# A nanobody against the arginine-bearing helix of an IclR family regulator

An arginine projects from a helix of the target, an IclR family transcriptional regulator from Burkholderiaceae, and meets a cluster of polar side chains on the starting nanobody. The structures and binding outcomes here are all computed, with no measured affinities behind them.

Target sequence: MMSLVNTAIGRSFAAGMTDDVLAGLLADEPVRLAGRAAQADDAFRARLAQIRDEGLDFAFDAPVPGIATVAAPVFDHTGSIRLVIAIIGSSRGFPRGPDSALAQALLAATRRLSWRFGWIGA

Starting nanobody: DVQLVESGGGLVQPGGSLRLSCAYSGSTYNIQMYDWYRQAPGKERELVAGIGGPDFPGADSTNYADSVKGRFTISRDSAKNTVYLQMNSLKPEDTAVYYCNALSITTSGIYDYWGQGTQVTVSS

The predicted pose of the binder on its target:
């Protein structure tokens, strides 16, 4: 089971959840991965707000050294998360920041998929 | 790689109909969406209609730009490897080059494949 706190994919799912749903999942011990307890601290919540604003998240060398990920949520017509799209590669040379060509391509792709599922925007 | 070839464009009077075809071939595994775009002279390319790829969630799910809702219908015949755009009640503002697009998302990258386009002209 993927960590909601420690992975870009997990944080992208969490960013699309309501506060009540997220709080329930973070209290559940079986959703913890890689030996770290899920924590709803101020840094985590700030990161989720950033994801909601930018539409994506990155992870470098964590939880797996040498691996980088950029992930973004896809929404449906109800505004609920339908799925998360992730691009994975070597952390050496992986594009950084939301303005990179890869990040912009991912954002465009997830917006097109969300549009297909009837999403009207935030 | 995916190859897309559009056909079915032409000259039609206002109120008329056309059906565009987009024949697709090649490595079509992992196509999430097939879309129709159009580009009128002096304007930016715009998304017109989209339909899900056959192997992904929401495969037959469709959506349309507001300007064409109720007049255009996108469909896919996977046995013929073809996506269609049925265009009814055509208006002069529908005049454009129409492009078929396939969107492929893999764990290593995001790829757009484009056809060469087919001209639709709506004129009296």
């Amino acid at each position: 089971m993927m960590s909601l706190v420690n992975t870009a994919i997990g944080r992208s799912f969490a960013a699309g959840m309501t506060d009540d749903v997220l709080a329930g999942l973070l209290a559940d011990e079986p959703v913890r991965l890689a030996g770290r307890a899920a924590q709803a601290d101020d840094a985590f919540r700030a990161r989720l707000a950033q994801i909601r604003d930018e539409g994506l998240d990155f992870a470098f060398d964590a939880p797996v050294p040498g691996i980088a990920t950029v992930a973004a949520p896809v929404f449906d017509h109800t505004g609920s998360i339908r799925l998360v799209i992730a691009i994975i590669g070597s952390s050496r040379g992986f594009p950084r920041g939301p303005d990179s060509a890869l990040a912009q391509a991912l954002l465009a792709a997830t917006r097109r998929l969300s549009w297909r599922f009837g999403w009207i925007g935030a | 790689d995916v190859q897309l070839v559009e056909s079915g464009g032409g000259l039609v009077q206002p109120g008329g109909s056309l059906r565009l075809s987009c024949a697709y071939s090649g490595s079509t595994y992992n196509i999430q969406m097939y879309d129709w775009y159009r580009q009128a002279p002096g304007k930016e390319r715009e998304l017109v209609a989209g339909i899900g790829g056959p192997d992904f969630p929401g495969a037959d799910s469709t959506n349309y730009a507001d300007s064409v809702k109720g007049r255009f219908t996108i469909s896919r015949d996977s046995a013929k490897n073809t996506v269609y755009l049925q265009m009814n009640s055509l208006k002069p503002e529908d005049t454009a080059v129409y492009y078929c697009n396939a969107l492929s998302i893999t764990t290593s990258g995001i790829y757009d494949y484009w056809g060469q386009g087919t001209q639709v002209t709506v004129s009296s």

Numbering is sequential along each chain, not an antibody scheme. That arginine is target Arg112, which forms salt bridges with binder Asp35 and Asp112 and hydrogen bonds with binder Tyr37 and Asn101. Substitutions always belong to the binder. Each candidate is built on and compared with the reference, the best design so far.

## CDR3 between strand and helix

What follows from p.Thr106Ile/p.Asp112Gln? In CDR3, Thr106 grazes target Ala86 and Ile87, while Asp112 pairs with target Arg112.

Prediction: The candidate scores level with the reference, which stays. Ile106 brushes target Ile87, and Gln112 hydrogen-bonds to the arginine, suggesting that a neutral partner can serve here.

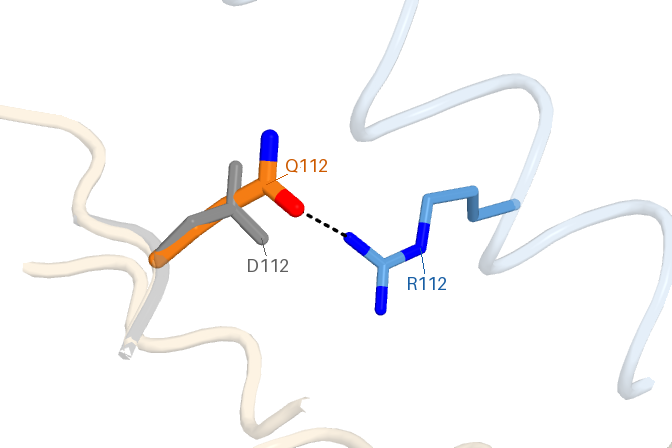
Binder p.Asp112Gln beside target Arg112, with the old side chain gray, the new one orange and target residues blue. Each close-up shows one of several predicted models, with close polar atoms joined by dashes; the text counts only contacts that most of the models share.

How does p.Thr107Ala/p.Ser108Thr fare? Thr107 shares a backbone hydrogen bond with target Ile88, and Ser108 skims target Ile87 and Ile88.

Prediction: The calculation favors the pair, which becomes the reference. Those contacts persist, while binder Ile110 loses target Ala109. This does not explain the gain, and neither substitution can be credited alone.

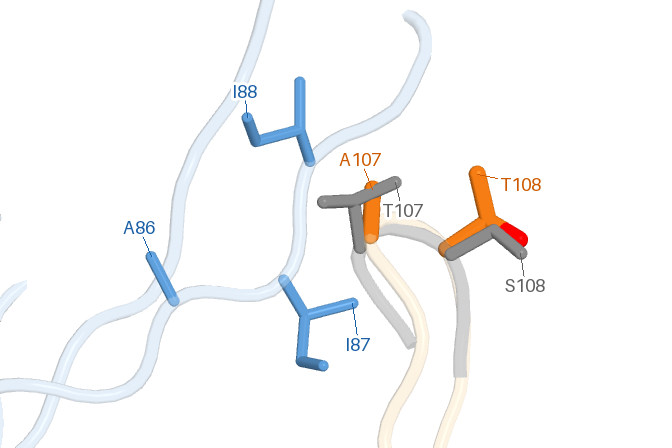
Binder p.Thr107Ala/p.Ser108Thr with target Ala86, Ile87 and Ile88.

What does p.Ile105Trp do? Ile105, in CDR3, rests against Ile85 on the target's strand.

Prediction: It scores below the reference and is dropped. Tryptophan keeps target Ile85 and reaches Leu113, but its rigid rings may fit poorly between strand and helix.

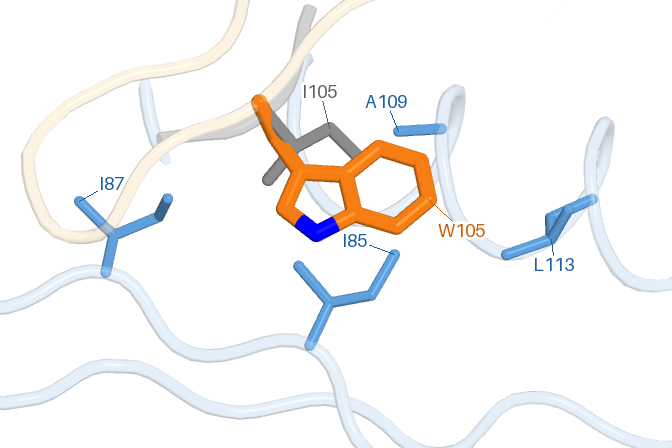
Binder p.Ile105Trp with target Ile85, Ile87, Ala109 and Leu113.

## Along the target's helix

And p.Gly58Tyr/p.Ile105Leu? Gly58, in CDR2, lightly contacts target Arg82 and Phe117; Ile105 leans on target Ile85.

Prediction: Modelled binding is much weaker, so neither is kept. Tyr58 settles against Arg82 and Phe117, and binder Asn63 gains target Arg116. Leu105 leaves Ile85 and only grazes target Ala109 and Leu113. That lost packing is a plausible cause, though the tyrosine may contribute.

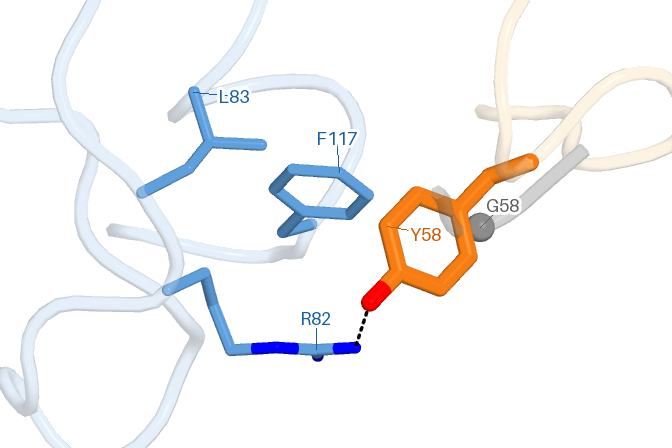
Binder p.Gly58Tyr with target Arg82, Leu83 and Phe117.

How does p.Leu103Phe compare? Leu103, in CDR3, lies against target Ala109 and Arg112.

Prediction: It is strongly disfavored, and leucine stays. Phenylalanine keeps both partners, and binder Ile105 gains target Ala109, so the contacts leave the drop unexplained. The ring may be too bulky for this helix face.

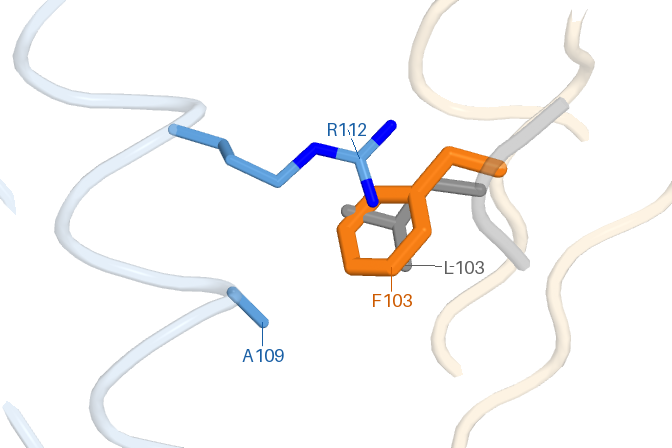
Binder p.Leu103Phe with target Ala109 and Arg112.

What comes of p.Met33Glu? Met33, in CDR1, nestles among target Arg112, Leu113 and Arg116.

Prediction: This candidate is predicted to bind more tightly and becomes the reference. Glu33 gives up Arg112 and Leu113 but forms a salt bridge with Arg116. That arginine also gains a backbone hydrogen bond with binder Gln32 and packing with binder Asn63. A carboxylate probably suits this positive patch better than methionine.

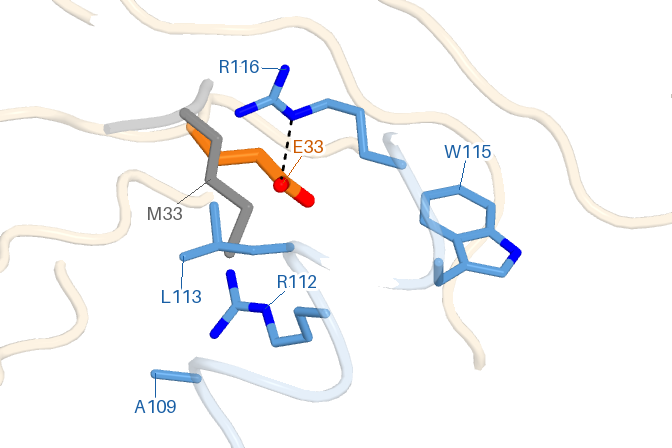
Binder p.Met33Glu with target Ala109, Arg112, Leu113, Trp115 and Arg116.

## The loop glycines and their surroundings

What is the effect of p.Gly52Asp/p.Gly109Val? Gly52, in CDR2, just reaches target Arg116, and Gly109, in CDR3, skims target Ile87.

Prediction: The pair is predicted to impair binding and is set aside. Asp52 presses against Arg116, while binder Gly58 loses its backbone hydrogen bond to that arginine. Val109 still only skims Ile87. A side chain at 52 may disturb CDR2, though its effect is not isolated.

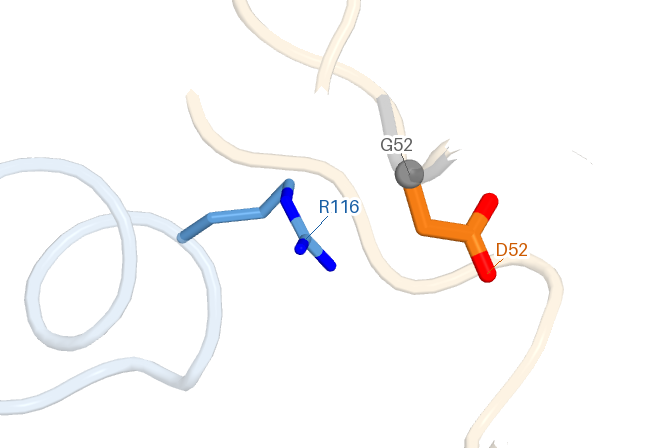
Binder p.Gly52Asp with target Arg116.

Where does p.Gly58Glu/p.Asp112Glu land? Gly58 has a backbone hydrogen bond with target Arg116, and Asp112 a salt bridge with target Arg112.

Prediction: Computed binding is essentially unchanged, and the reference stands. Both interactions survive, and Glu58 adds a salt bridge to target Arg82 and contact with Phe117. The cost of stripping water from these charges may offset their pairing.

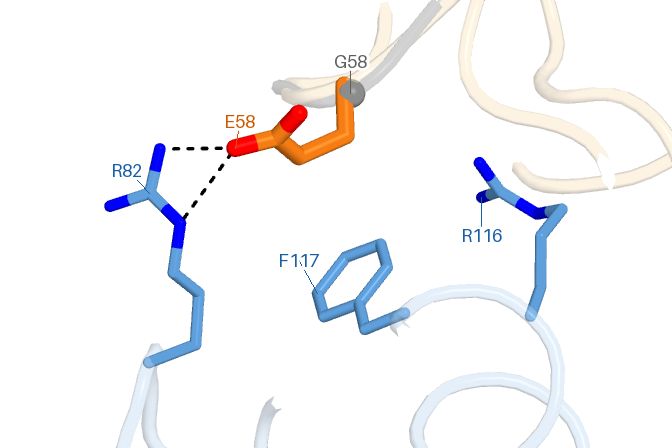
Binder p.Gly58Glu with target Arg82, Arg116 and Phe117.

What about p.Gly52Arg/p.Ile105Asp? Gly52 sits at the edge of target Arg116, and Ile105 covers target Ile85.

Prediction: The candidate scores far below the reference and is dropped. It has no reliable modelled pose, so new contacts are unknown. Placing arginine near arginine, or a charge on a hydrophobic patch, could each be costly.

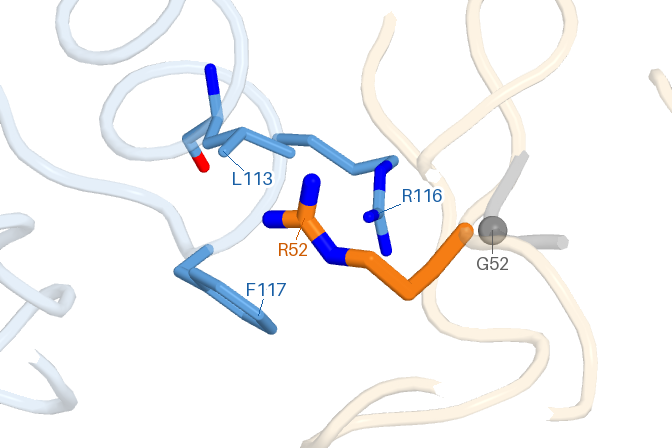
Binder p.Gly52Arg laid onto the earlier design's pose, with target Leu113, Arg116 and Phe117.

How does p.Ile105Asp/p.Gly109Tyr turn out? Ile105 contacts target Ile85, while Gly109 brushes target Ile87.

Prediction: Expected binding is far weaker, and the reference remains. Again the binder cannot be placed with confidence. Asp105 is common to both such candidates, which casts suspicion on burying a charge here without clearing the tyrosine.

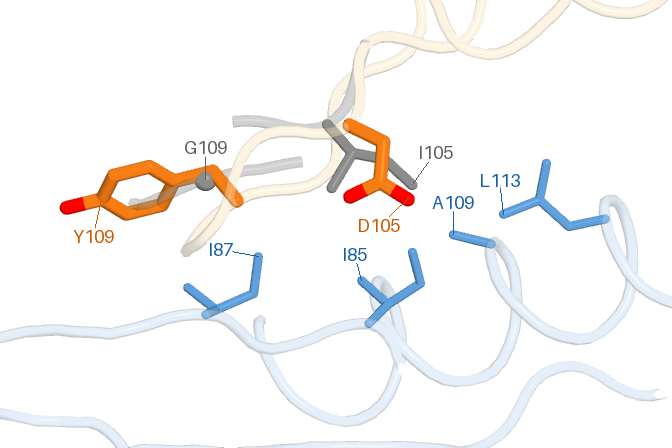
Binder p.Ile105Asp/p.Gly109Tyr laid onto the earlier design's pose, with target Ile85, Ile87, Ala109 and Leu113.

What happens with p.Gly52Asp/p.Gly58Lys? Both glycines meet target Arg116, Gly52 faintly and Gly58 through a backbone hydrogen bond.

Prediction: The calculation strongly disfavors the pair, and both glycines stay. Asp52 forms a salt bridge with Arg116, but Lys58 holds no lasting target contact. Lysine may be repelled by the nearby arginines, adding to any strain from Asp52.

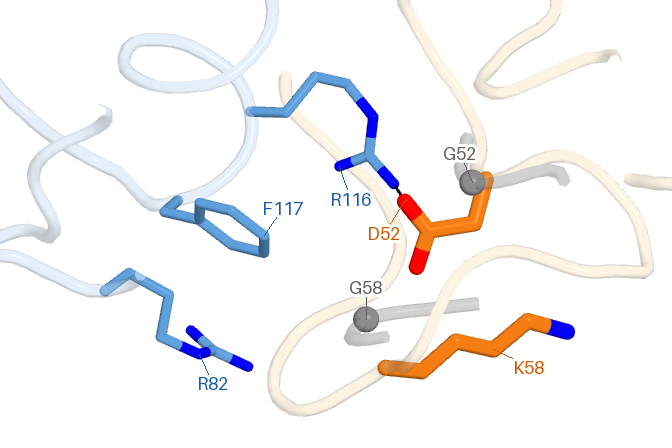
Binder p.Gly58Lys/p.Gly52Asp with target Arg82, Arg116 and Phe117.

## The hydrophobic patch and the rim of the site

What does p.Ala107Leu bring? Ala107 hydrogen-bonds to target Ile88, backbone to backbone.

Prediction: It scores about the same, so alanine is retained. Leucine preserves the bond and adds packing against Ile88. The main chain seems to matter more here than the side chain.

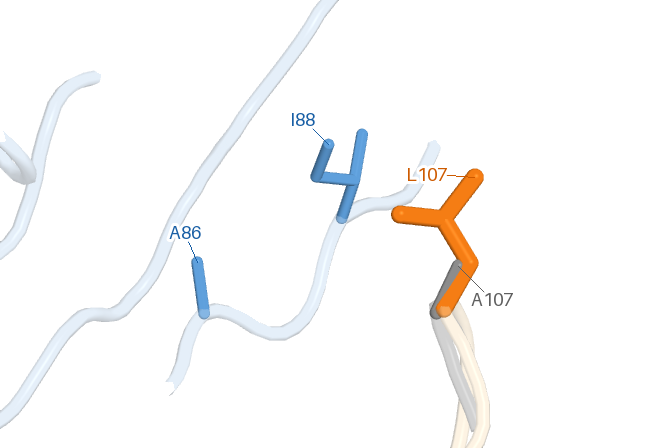
Binder p.Ala107Leu with target Ala86 and Ile88.

How is p.Gln32Val/p.Gly109Ser judged? Gln32, in CDR1, makes a backbone hydrogen bond with target Arg116; Gly109 grazes target Ile87.

Prediction: Predicted binding is stronger, and this becomes the reference. Val32 keeps the bond and rests on target Leu113, while Ser109 remains a marginal contact. The added hydrophobic packing is a likely reason, but the two substitutions are not separated.

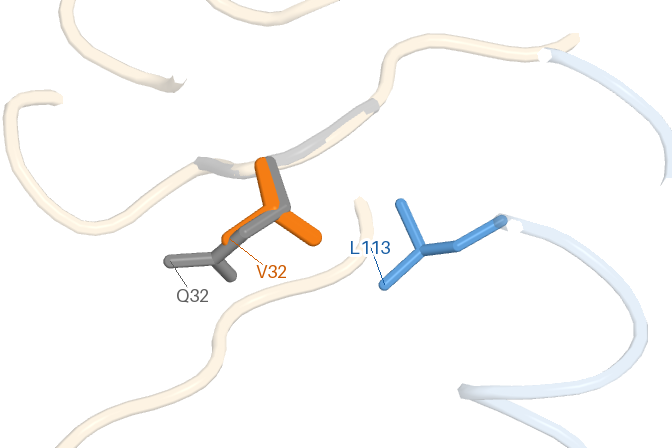
Binder p.Gln32Val with target Leu113.

And p.Gly52Asp/p.Ile110Leu? Gly52 borders target Arg116, while Ile110, in CDR3, sits against target Ile87, Ala105 and Leu106.

Prediction: The pair is predicted to bind more weakly and is not kept. Leu110 retains all three partners. Asp52 lies against Arg116 and forms a salt bridge with it, but binder Gly58 again loses its hydrogen bond there. The charge pair may come at the expense of loop geometry, though leucine could share the blame.

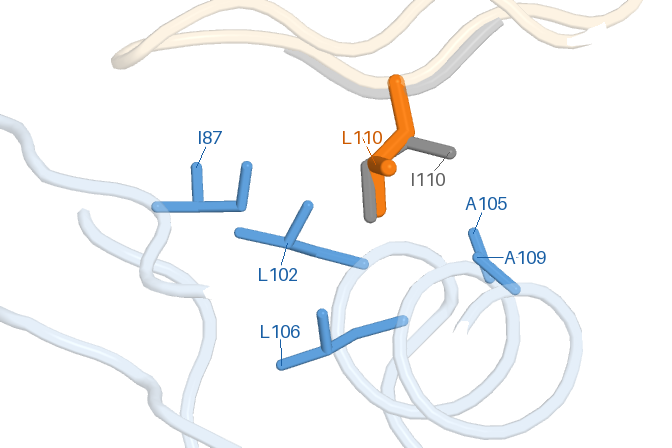
Binder p.Ile110Leu with target Ile87, Leu102, Ala105, Leu106 and Ala109.

What results from p.Ala107Phe/p.Thr108Glu? In the current reference, Ala107 both contacts target Ile88 and bonds to its backbone; Thr108 skims target Ile87 and Ile88.

Prediction: The calculation has no clear preference, so the reference holds. Phe107 keeps the bond without the packing, and Glu108 stays peripheral. Both side chains probably face mostly solvent.

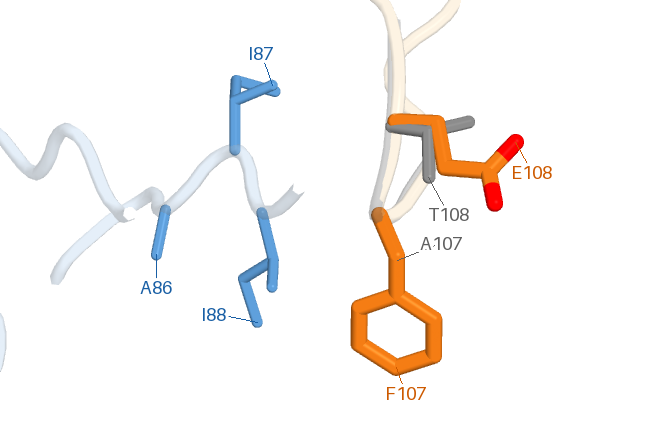
Binder p.Ala107Phe/p.Thr108Glu with target Ala86, Ile87 and Ile88.

How does p.Gly50Ile perform? Gly50, in CDR2, makes slight contact with target Trp115 and Arg116.

Prediction: It is predicted to impair binding, and glycine stays. Ile50 presses on target Arg112, Trp115 and Arg116, and binder Glu33 gains a salt bridge to Arg112. However, binder Glu33 and Asn63 lose their packing with Arg116, and binder Ser61 shifts its hydrogen bond from that arginine's backbone to its side chain. The added bulk apparently disrupts the fit around Arg116.

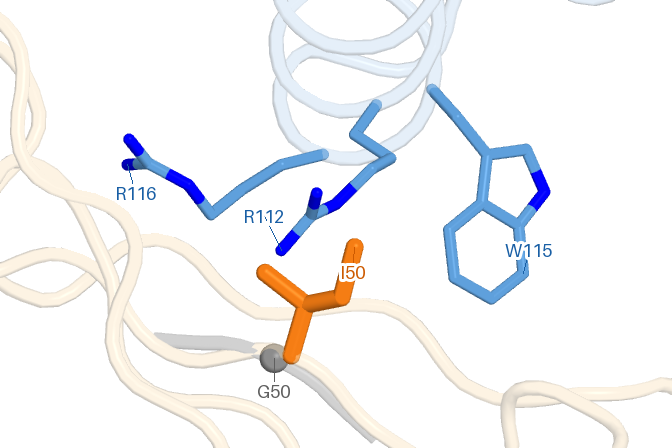
Binder p.Gly50Ile with target Arg112, Trp115 and Arg116.

What does p.Ile105Leu/p.Ile110Trp yield? Ile105 lies on target Ile85, and Ile110 on target Ile87, Ala105 and Leu106.

Prediction: It falls far below the reference and is discarded, with no dependable pose emerging. Reshaping both hydrophobic contacts may unseat CDR3, but their separate effects are unknown.

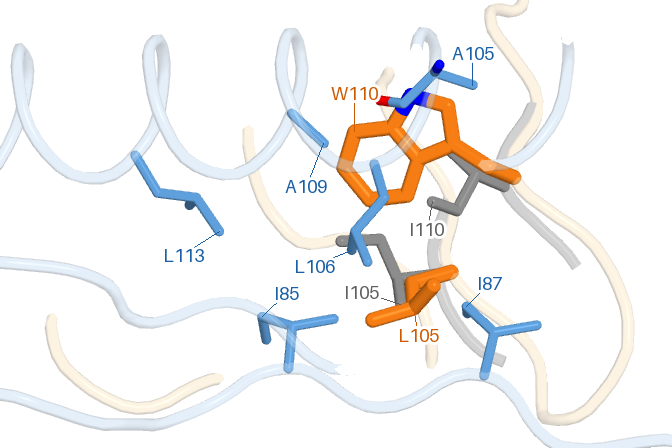
Binder p.Ile110Trp/p.Ile105Leu laid onto the earlier design's pose, with target Ile85, Ile87, Ala105, Leu106, Ala109 and Leu113.

What does p.Val32Tyr change? Val32 touches target Leu113 and has a backbone hydrogen bond with target Arg116.

Prediction: Modelled binding is similar, and valine is kept. Tyr32 preserves the bond and trades Leu113 for target Ile85, while binder Phe56 loses target Leu83 and Leu113. Gains and losses may cancel.

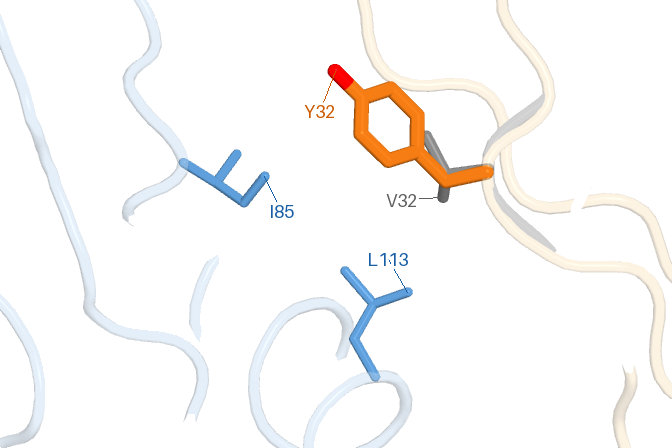
Binder p.Val32Tyr with target Ile85 and Leu113.

## What the target asks of a binder

The best design carries p.Gln32Val/p.Met33Glu/p.Thr107Ala/p.Ser108Thr/p.Gly109Ser. It scores far above the starting nanobody, and its predicted interface has moderate confidence.

Final nanobody: DVQLVESGGGLVQPGGSLRLSCAYSGSTYNIVEYDWYRQAPGKERELVAGIGGPDFPGADSTNYADSVKGRFTISRDSAKNTVYLQMNSLKPEDTAVYYCNALSITATSIYDYWGQGTQVTVSS

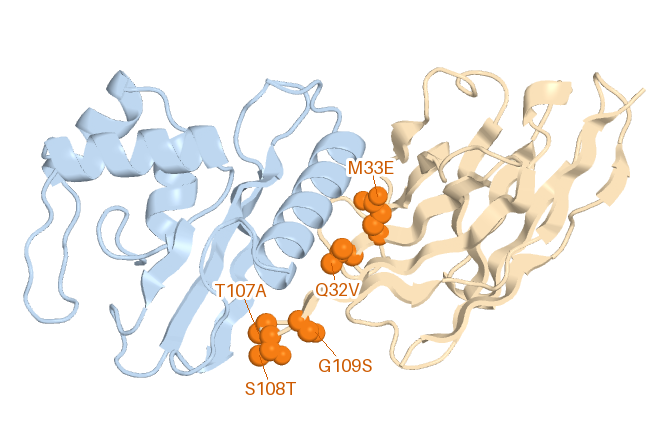
The whole final complex, with the target pale blue, the binder pale orange and side chains that differ from the start as orange spheres.

The predictions favor acidic and polar partners for two target arginines. Arg112 is held by binder Asp35, Tyr37, Asn101 and Asp112, the last tolerating glutamine or glutamate in paired substitutions. Arg116 takes a salt bridge from binder Glu33 and backbone hydrogen bonds involving binder positions 32, 58 and 61. Beside it, target Trp115 rests against binder Leu47 and Asn63.

On the hydrophobic surface, they favor medium-sized aliphatic side chains: binder Leu103 on target Ala109, Ile105 on target Ile85, and Ile110 on target Ile87, Ala105 and Leu106. Binder Val32 and Phe56 cover target Leu113. Binder position 107 bonds to target Ile88 through its backbone and accepts varied side chains.

The calculation disfavors large aromatics at binder positions 103 and 105 and bulk in place of Gly50. Every candidate replacing Gly52 or Ile105 scores lower, as do those with Lys58 or Trp110, though most of this evidence comes from paired substitutions. Extra contacts alone do not reliably improve predicted binding, especially when they disturb the arrangement around target Arg116.